Q: The target is a type II toxin-antitoxin system RelE/ParE family toxin from Verrucomicrobiota.

Target sequence: MKQLVVLADAAEDLEAARDFYNAQEPGVGEYCVDSLLADIESLGRFSGIHPLHFDFHRMLASRFPFGIYYQEHGDETQVFAVLDLRRNPNWIRKELGKREV

Starting minibinder: MEELEKILLEAAKYLKEVKENPESEELKKKFSESATIVEKHFTKKEIKEVLKRNGYSDEEIEQVAKYIIGGEFNPEDYPYLNQ

The two are predicted to dock like this:
Amino acid sequence: MKQLVVLADAAEDLEAARDFYNAQEPGVGEYCVDSLLADIESLGRFSGIHPLHFDFHRMLASRFPFGIYYQEHGDETQVFAVLDLRRNPNWIRKELGKREV
Amino acid sequence: MEELEKILLEAAKYLKEVKENPESEELKKKFSESATIVEKHFTKKEIKEVLKRNGYSDEEIEQVAKYIIGGEFNPEDYPYLNQ
Repeated sequence: MKQLVVLADAAEDLEAARDFYNAQEPGVGEYCVDSLLADIESLGRFSGIHPLHFDFHRMLASRFPFGIYYQEHGDETQVFAVLDLRRNPNWIRKELGKREV
Repeated sequence: MEELEKILLEAAKYLKEVKENPESEELKKKFSESATIVEKHFTKKEIKEVLKRNGYSDEEIEQVAKYIIGGEFNPEDYPYLNQ
């Protein structure tokens, strides 16, 4: 199994998702984050299997419209971003490019 | 017959092999590469149709579609996200 590392930018994405959905309805943000974290944990077994988008593997979240973007580096799976797929694909590409540096 | 359908059938084969040998990084890479091409050229419905006419079980079809396009996620099922 690979070691999972949620990079700081991805952790901030999770907080932003939580805040966004809690603003819509209290409690939905925690449900969203719990669901996203469960998806991320599946990478311990399935890292490397997902299709490539913008030089990242992208796993689609199971319950919310997020792409979970990650790369493999040695024995680590590094989660770079958890981004809302309703955003413009060009915005997503630019955001991933900023984080890869 | 079509080269793209051949790639989809290879992706289904690689997924089955990955599930039988989940520590194989080579098989995971082969599936990821095939899946990347398939995702760009097929809809979820088309993936299921090709696999069904090639003798795949419904369970196998759902697994392949899940890892290429995403399983059960549909943005329309989350109306509060469209507002």

A: Every structure and binding outcome here is a computational prediction, not a measurement.

Q: Round 1 changes the binder's Glu23 to Ser, Thr36 to Ser and Glu39 to Ala. True or false: predicted binding is weaker than for the starting template.

A: True, it is weaker, and no reliable pose emerges. In the template, Thr36 hydrogen-bonds to the backbone of target Leu52, Glu39 bonds to target His53 and Arg58, and Glu23 has no stable contact. Alanine cannot replace those Glu39 bonds, which may contribute.

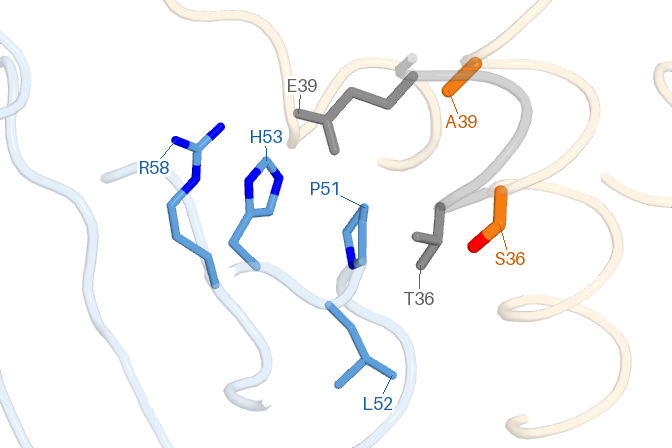
Glu39 to Ala and Thr36 to Ser, with old side chains gray, new ones orange, and target Pro51, Leu52, His53 and Arg58 blue. Here and below, any dashes link polar atoms that lie close in one sampled model; a bond that most other predictions lack is treated as absent in the text.

Q: Round 2 brings Lys28 to Trp, Phe31 to Val and Asn82 to Asp. Beneficial, detrimental or neutral?

A: Strongly detrimental in the prediction, with the binder's placement uncertain. Lys28 normally hydrogen-bonds to the backbone of target Arg45, Phe31 rests on target Ile49, and Asn82 grazes target Arg86. A bulky ring beside a shortened hydrophobic side chain might spoil that fit.

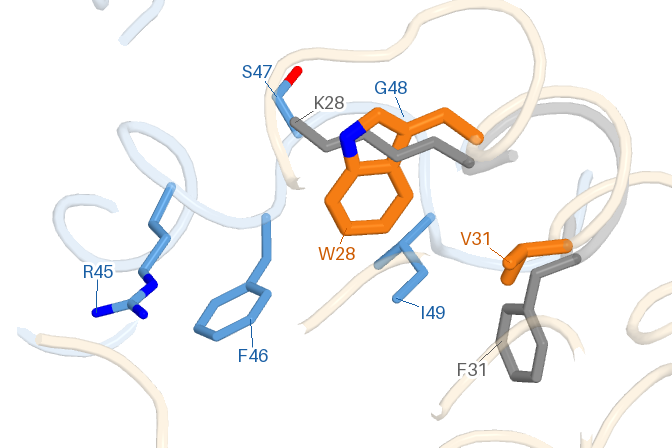
Lys28 to Trp and Phe31 to Val, overlaid on the earlier pose beside target Arg45 through Ile49.

Q: Round 3 tries Lys19 to Leu and Phe73 to Trp. Does predicted binding go up, go down or stay flat?

A: Up, and this becomes the template. Leu19 meets target Phe46, where lysine had no lasting contact. Trp73 keeps target Phe64 and Pro65 and trades Arg63 for Leu85. Extra hydrophobic burial at either site plausibly outweighs the loss of binder Glu25's salt bridge to target Lys2.

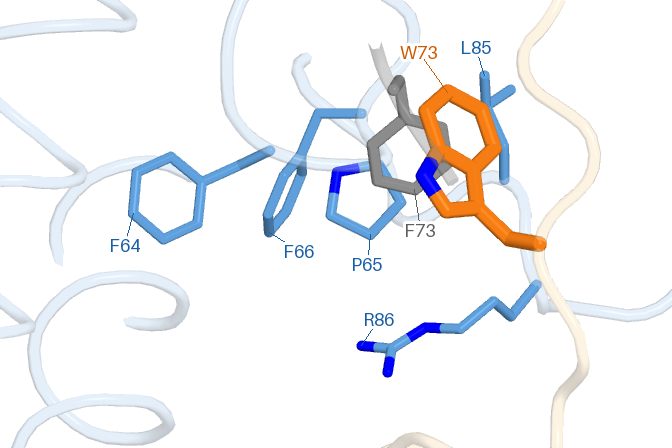
Phe73 to Trp near target Phe64, Pro65 and Leu85, with the old binder overlaid on the new pose.

Q: How would you characterise round 4, Glu39 to Arg and Leu81 to Phe?

A: Very unfavourable: modelled binding suffers greatly. Arg39 touches target Pro51 but gives up glutamate's bonds to His53 and Arg58, and binder Ser32 and Thr36 lose their hydrogen bonds to the target backbone. Repulsion from target Arg58 may unsettle the binder's second helix. Position 81 only skims the target with either residue.

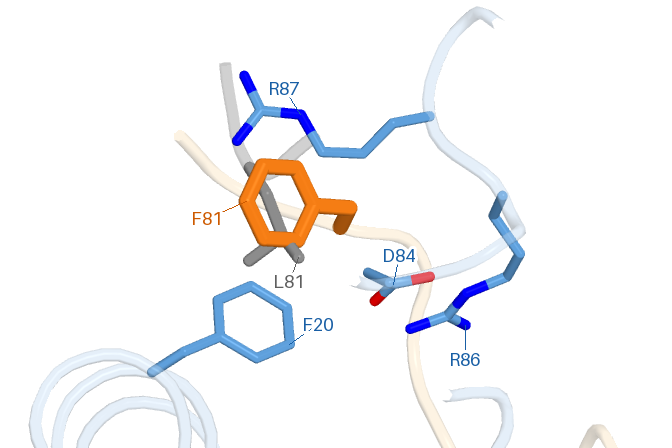
Leu81 to Phe near target Phe20, Asp84, Arg86 and Arg87.

Q: Your verdict on round 5, Lys29 to Ile, Tyr78 to Phe and Pro79 to Thr: tighter, looser or the same?

A: Looser, by prediction. Phe78 keeps tyrosine's contacts with target Pro65 and Arg86 and adds Tyr21 and Phe64. Ile29 loses a faint touch on target Gly48, position 79 stays unengaged, and binder Glu25 regains its salt bridge. These contacts do not explain the decline.

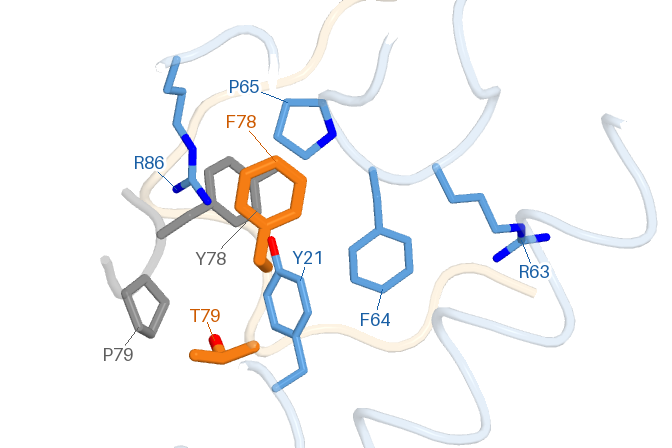
Tyr78 to Phe and Pro79 to Thr near target Tyr21, Phe64, Pro65 and Arg86, with the old binder overlaid on the new pose.

Q: Round 6 is Glu25 to Arg with Phe31 to Trp. True or false: this is expected to bind less tightly than the template.

A: True, far less tightly, and without a dependable pose. Glu25 sits near the like-charged target Glu72, so arginine looks reasonable. Tryptophan may be too large for Phe31's place against target Ile49, but the two effects cannot be separated.

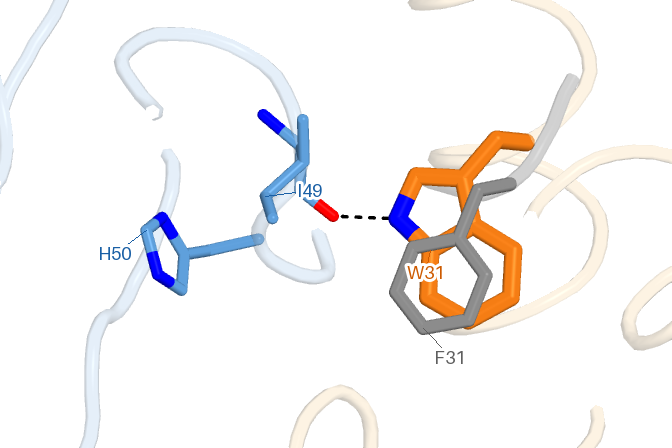
Phe31 to Trp beside target Ile49 and His50.

Q: Choose a label for round 7, Thr36 to Leu, Ile69 to Met and Tyr78 to Trp: beneficial, detrimental or neutral.

A: Detrimental, as modelled. Leu36 lies against target Pro51 but lacks the hydroxyl to bond with the Leu52 backbone, a plausible cost. Binder Lys28 also loses its bond to target Arg45. Trp78 exchanges target Arg86 for Phe64, while position 69 still just brushes target Leu60.

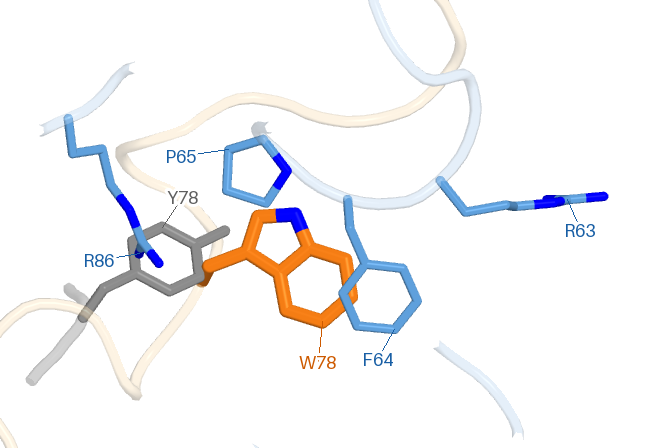
Tyr78 to Trp near target Phe64, Pro65 and Arg86, with the old binder overlaid on the new pose.

Q: Up, down or flat for round 8, Thr36 to Ser and Pro79 to Glu?

A: Predicted binding goes down. Ser36 preserves the bond to target Leu52 and contacts Pro51, and neither residue at 79 engages the target, so the contacts offer no clear cause. Threonine's methyl group or proline's rigidity might help shape the binder.

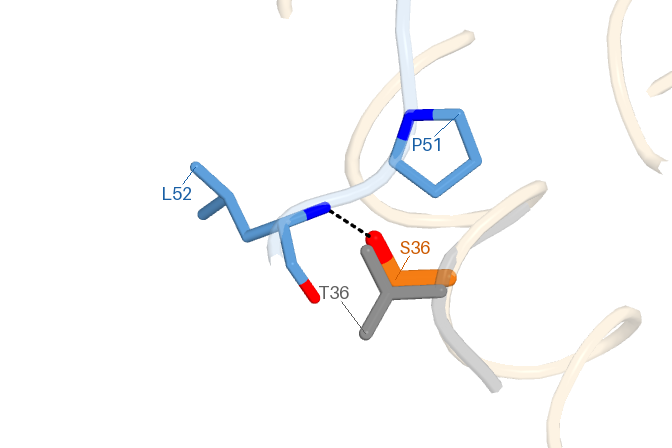
Thr36 to Ser beside target Pro51 and Leu52.

Q: What is the effect of round 9, Glu2 to Ser, Leu9 to Ile and Ile69 to Met?

A: Favourable: computed binding improves, and all three enter the template. Binder positions 2 and 9 have no stable target contact before or after, and Met69, like isoleucine, only grazes target Leu60. Binder Glu25 recovers its salt bridge to target Lys2, but the source of the gain is unclear.

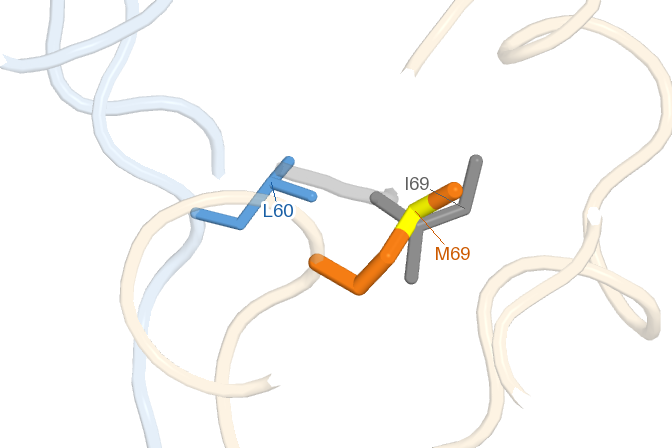
Ile69 to Met beside target Leu60.

Q: Round 10 makes Glu39 to Leu and Ile68 to Met. Tighter, looser or the same?

A: About the same in the prediction, so the template stays. Leu39 retains target Pro51 but drops the bonds to His53 and Arg58. Position 68 remains marginal, and binder Trp73 loses a hydrogen bond to the backbone of target Ala61. Nonpolar packing may make up for the missing polar contacts.

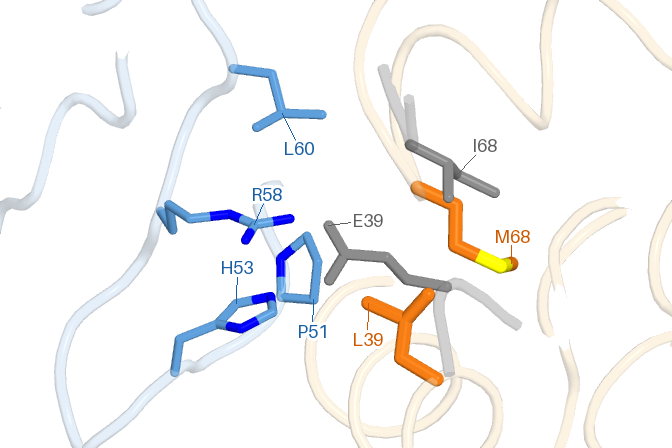
Glu39 to Leu and Ile68 to Met near target Pro51, His53, Arg58 and Leu60.

Q: Round 11 introduces Leu27 to Ala and Asp58 to Lys. True or false: predicted binding weakens.

A: False; it strengthens, and both substitutions are carried forward. Neither position holds a target contact before or after, and binder Lys28 loses a bond to the backbone of target Ser47. The contacts leave this unexplained; internal packing or overall charge could be involved.

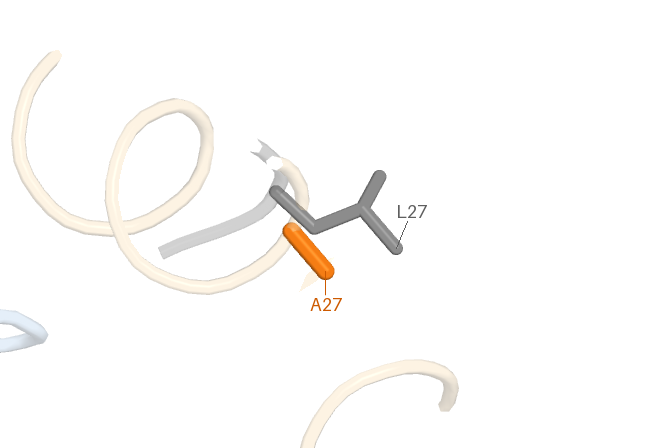
Leu27 to Ala, with no target residue close enough to draw.

Q: Is round 12, Lys28 to Trp, Thr36 to Leu and Asn82 to Trp, beneficial, detrimental or neutral?

A: Severely detrimental by prediction, with no trustworthy pose. The template's Lys28 and Thr36 bond to the target backbone at Arg45 and Leu52, while Asn82 is unengaged. Replacing both polar anchors with bulkier hydrophobic groups probably makes the second helix hard to seat.

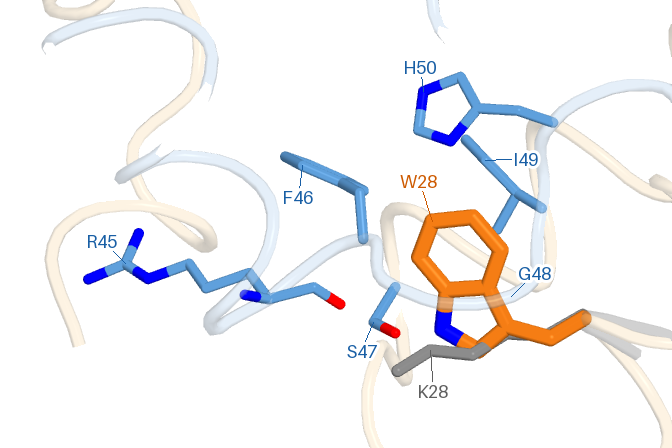
Lys28 to Trp, overlaid on the earlier pose beside target Arg45 through His50.

Q: Round 13 pairs Glu25 to Pro with Lys28 to Gln. Up, down or flat?

A: Modelled binding goes sharply down. Pro25 removes the like-charge pairing with target Glu72, and Gln28 still leans on target Ile49 but misses the Arg45 backbone. That lost bond, or proline's constraint on the helix, could be responsible.

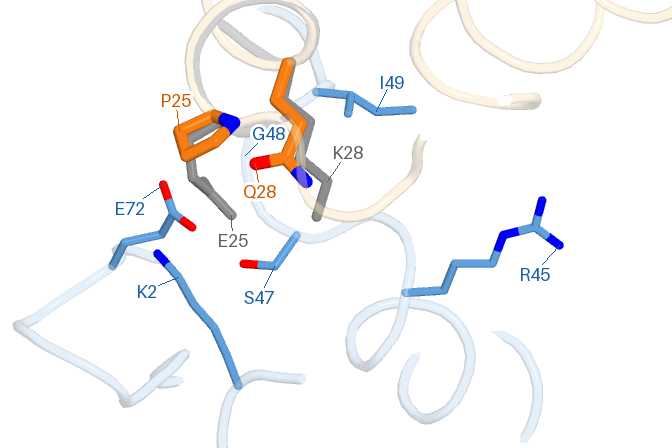
Lys28 to Gln and Glu25 to Pro near target Lys2, Arg45, Ile49 and Glu72.

Q: Characterise round 14, Ser32 to Phe and Gly71 to Leu.

A: Unfavourable: predicted binding suffers. Phe32 spreads over target Ile49 through Leu52 and His57, but serine's bond to the His50 backbone disappears, as does binder Thr36's hold on target Pro51 and Leu52. Leu71 settles against target Ser62, which glycine only skimmed. The ring may prop the helix away despite touching more surface.

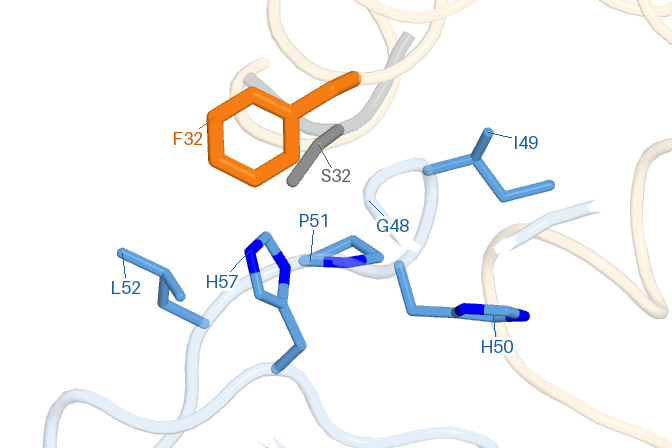
Ser32 to Phe beside target Gly48 through Leu52 and His57.

Q: Tighter, looser or the same for round 15, Gly70 to Tyr and Asn82 to Ile?

A: Looser, as computed. Tyr70 turns a faint touch on target Leu60 into packing, Ile82 newly reaches target Arg86, and the backbones of binder Pro75 and Tyr78 bond to that arginine. These gains do not account for the result; perhaps the loop needs glycine's flexibility.

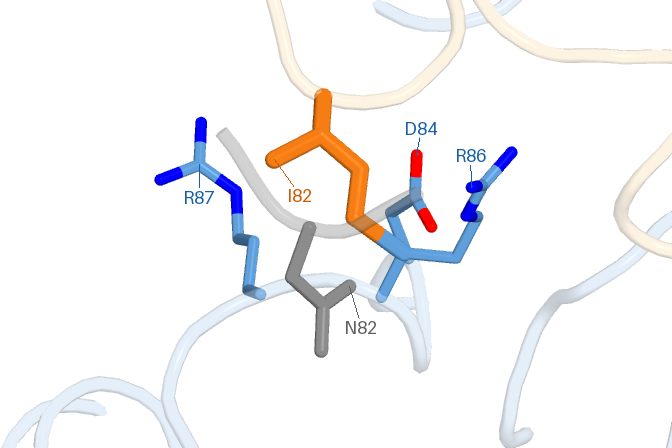
Asn82 to Ile near target Asp84, Arg86 and Arg87, with the old binder overlaid on the new pose.

Q: Round 16 combines Lys28 to Tyr, Phe31 to Leu and Trp73 to Met. True or false: expected binding is weaker than the template's.

A: True, much weaker. Tyr28 keeps the bond to target Arg45, and Leu31 stays on target Ile49. Met73, however, holds only target Pro65, whereas tryptophan also covers Leu60, Arg63, Phe64 and Leu85 and bonds to the Ala61 and Phe64 backbones. Losing the indole is the likeliest cause, though it is not isolated.

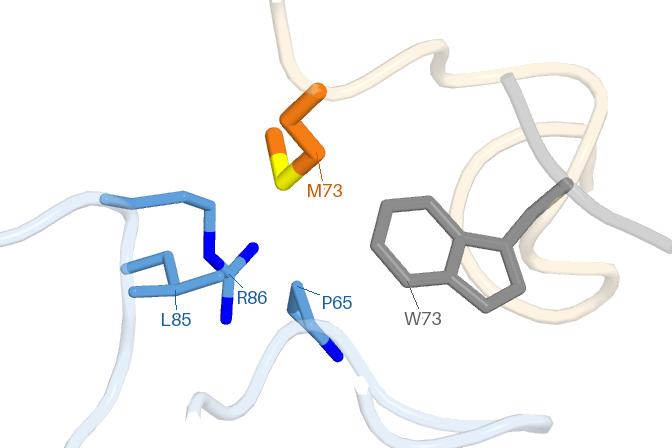
Trp73 to Met near target Pro65, Leu85 and Arg86, with the old binder overlaid on the new pose.

Q: Which label fits round 17, binder Glu72 to Val and Asn82 to Trp: beneficial, detrimental or neutral?

A: Detrimental, by prediction. Val72 keeps the backbone-to-backbone bond with target Ser62 but forfeits glutamate's packing and salt bridge with target Arg63. Position 82 stays unengaged, which points toward the lost charge pair.

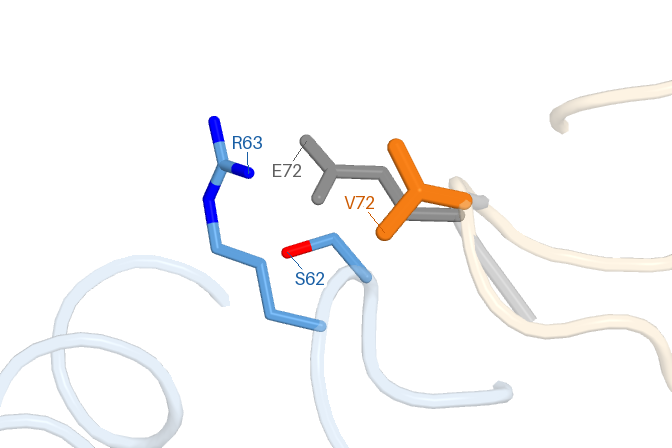
Binder Glu72 to Val beside target Ser62 and Arg63.

Q: Round 18 takes binder Glu72 to Tyr and Tyr78 to His. Up, down or flat?

A: Computed binding goes down. Tyr72 merely brushes target Ser62 and has no salt bridge to Arg63. His78 leaves target Pro65 and Arg86 to lie against Arg63 and bond to its backbone, apparently too little compensation.

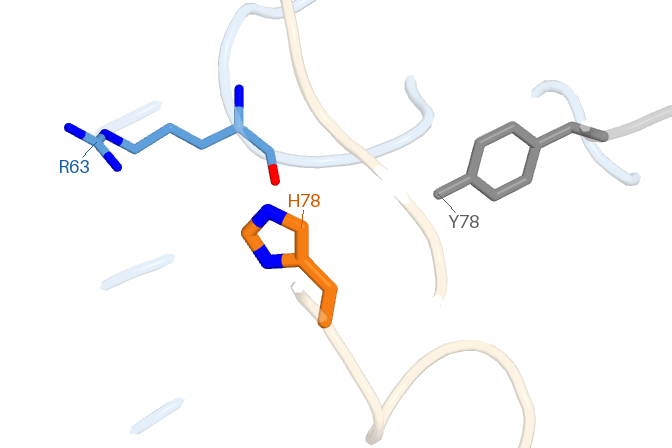
Tyr78 to His beside target Arg63, with the old binder overlaid on the new pose.

Q: What is the effect of round 19, binder Ser32 to Leu, Glu39 to Ala and Glu72 to Lys?

A: Very unfavourable: predicted binding falls steeply. Leu32 reaches target His57 but loses the His50 backbone bond, and binder Thr36 lets go of target Leu52. Ala39 abandons target His53 and Arg58, while Lys72 sets a positive charge beside target Arg63. Each may contribute.

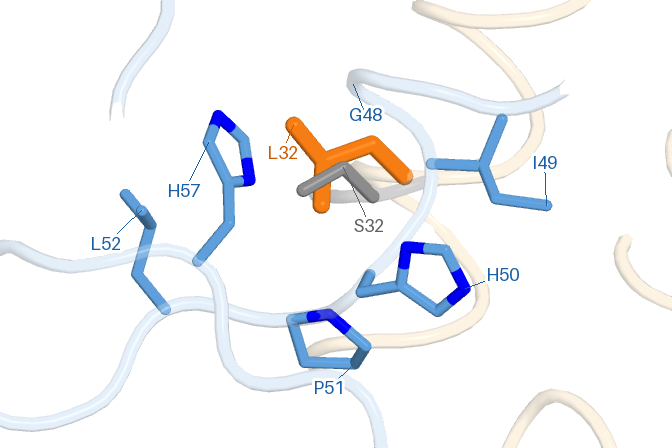
Ser32 to Leu beside target Gly48 through Leu52 and His57.

Q: Which design is best overall?

A: The template from round 11, predicted to bind far better than the start and with a confidently modelled interface. It carries Glu2 to Ser, Leu9 to Ile, Lys19 to Leu, Leu27 to Ala, Asp58 to Lys, Ile69 to Met and Phe73 to Trp.

Final sequence: MSELEKILIEAAKYLKEVLENPESEEAKKKFSESATIVEKHFTKKEIKEVLKRNGYSKEEIEQVAKYIMGGEWNPEDYPYLNQ

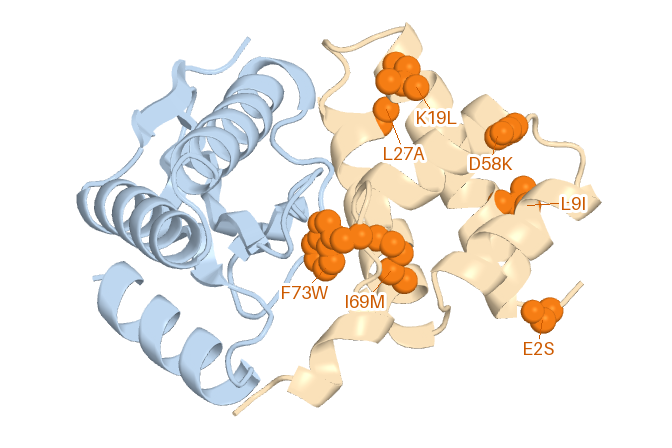
The final complex, with the target pale blue, the binder pale orange and side chains that differ from the start as orange spheres.

Q: What does this target want from a binder?

A: Substitutions come in groups here, so individual roles are inferred. Along target Arg45 to Leu52, the predictions favour hydrophobic packing combined with hydrogen bonds to exposed backbone. Binder Leu19 covers target Phe46, while binder Val18, Phe31 and Tyr67 gather around target Ile49. The binder's long Lys28 and small, hydroxyl-bearing Ser32 and Thr36 supply the bonds. Binder Glu39 complements target His53 and Arg58, although a variant with leucine there holds level.

Around target Ser62 to Pro65, they favour an acidic binder residue at 72 facing target Arg63, tryptophan at 73 for broad packing and hydrogen bonding, and tyrosine at 78.

They disfavour variants with positive charge at binder 39 or 72, bulky hydrophobic groups at 32 or 36, or replacements for Lys28, Phe31, Trp73, Tyr78 or the loop glycines at 70 and 71. Touching more of the target does not by itself improve predicted binding.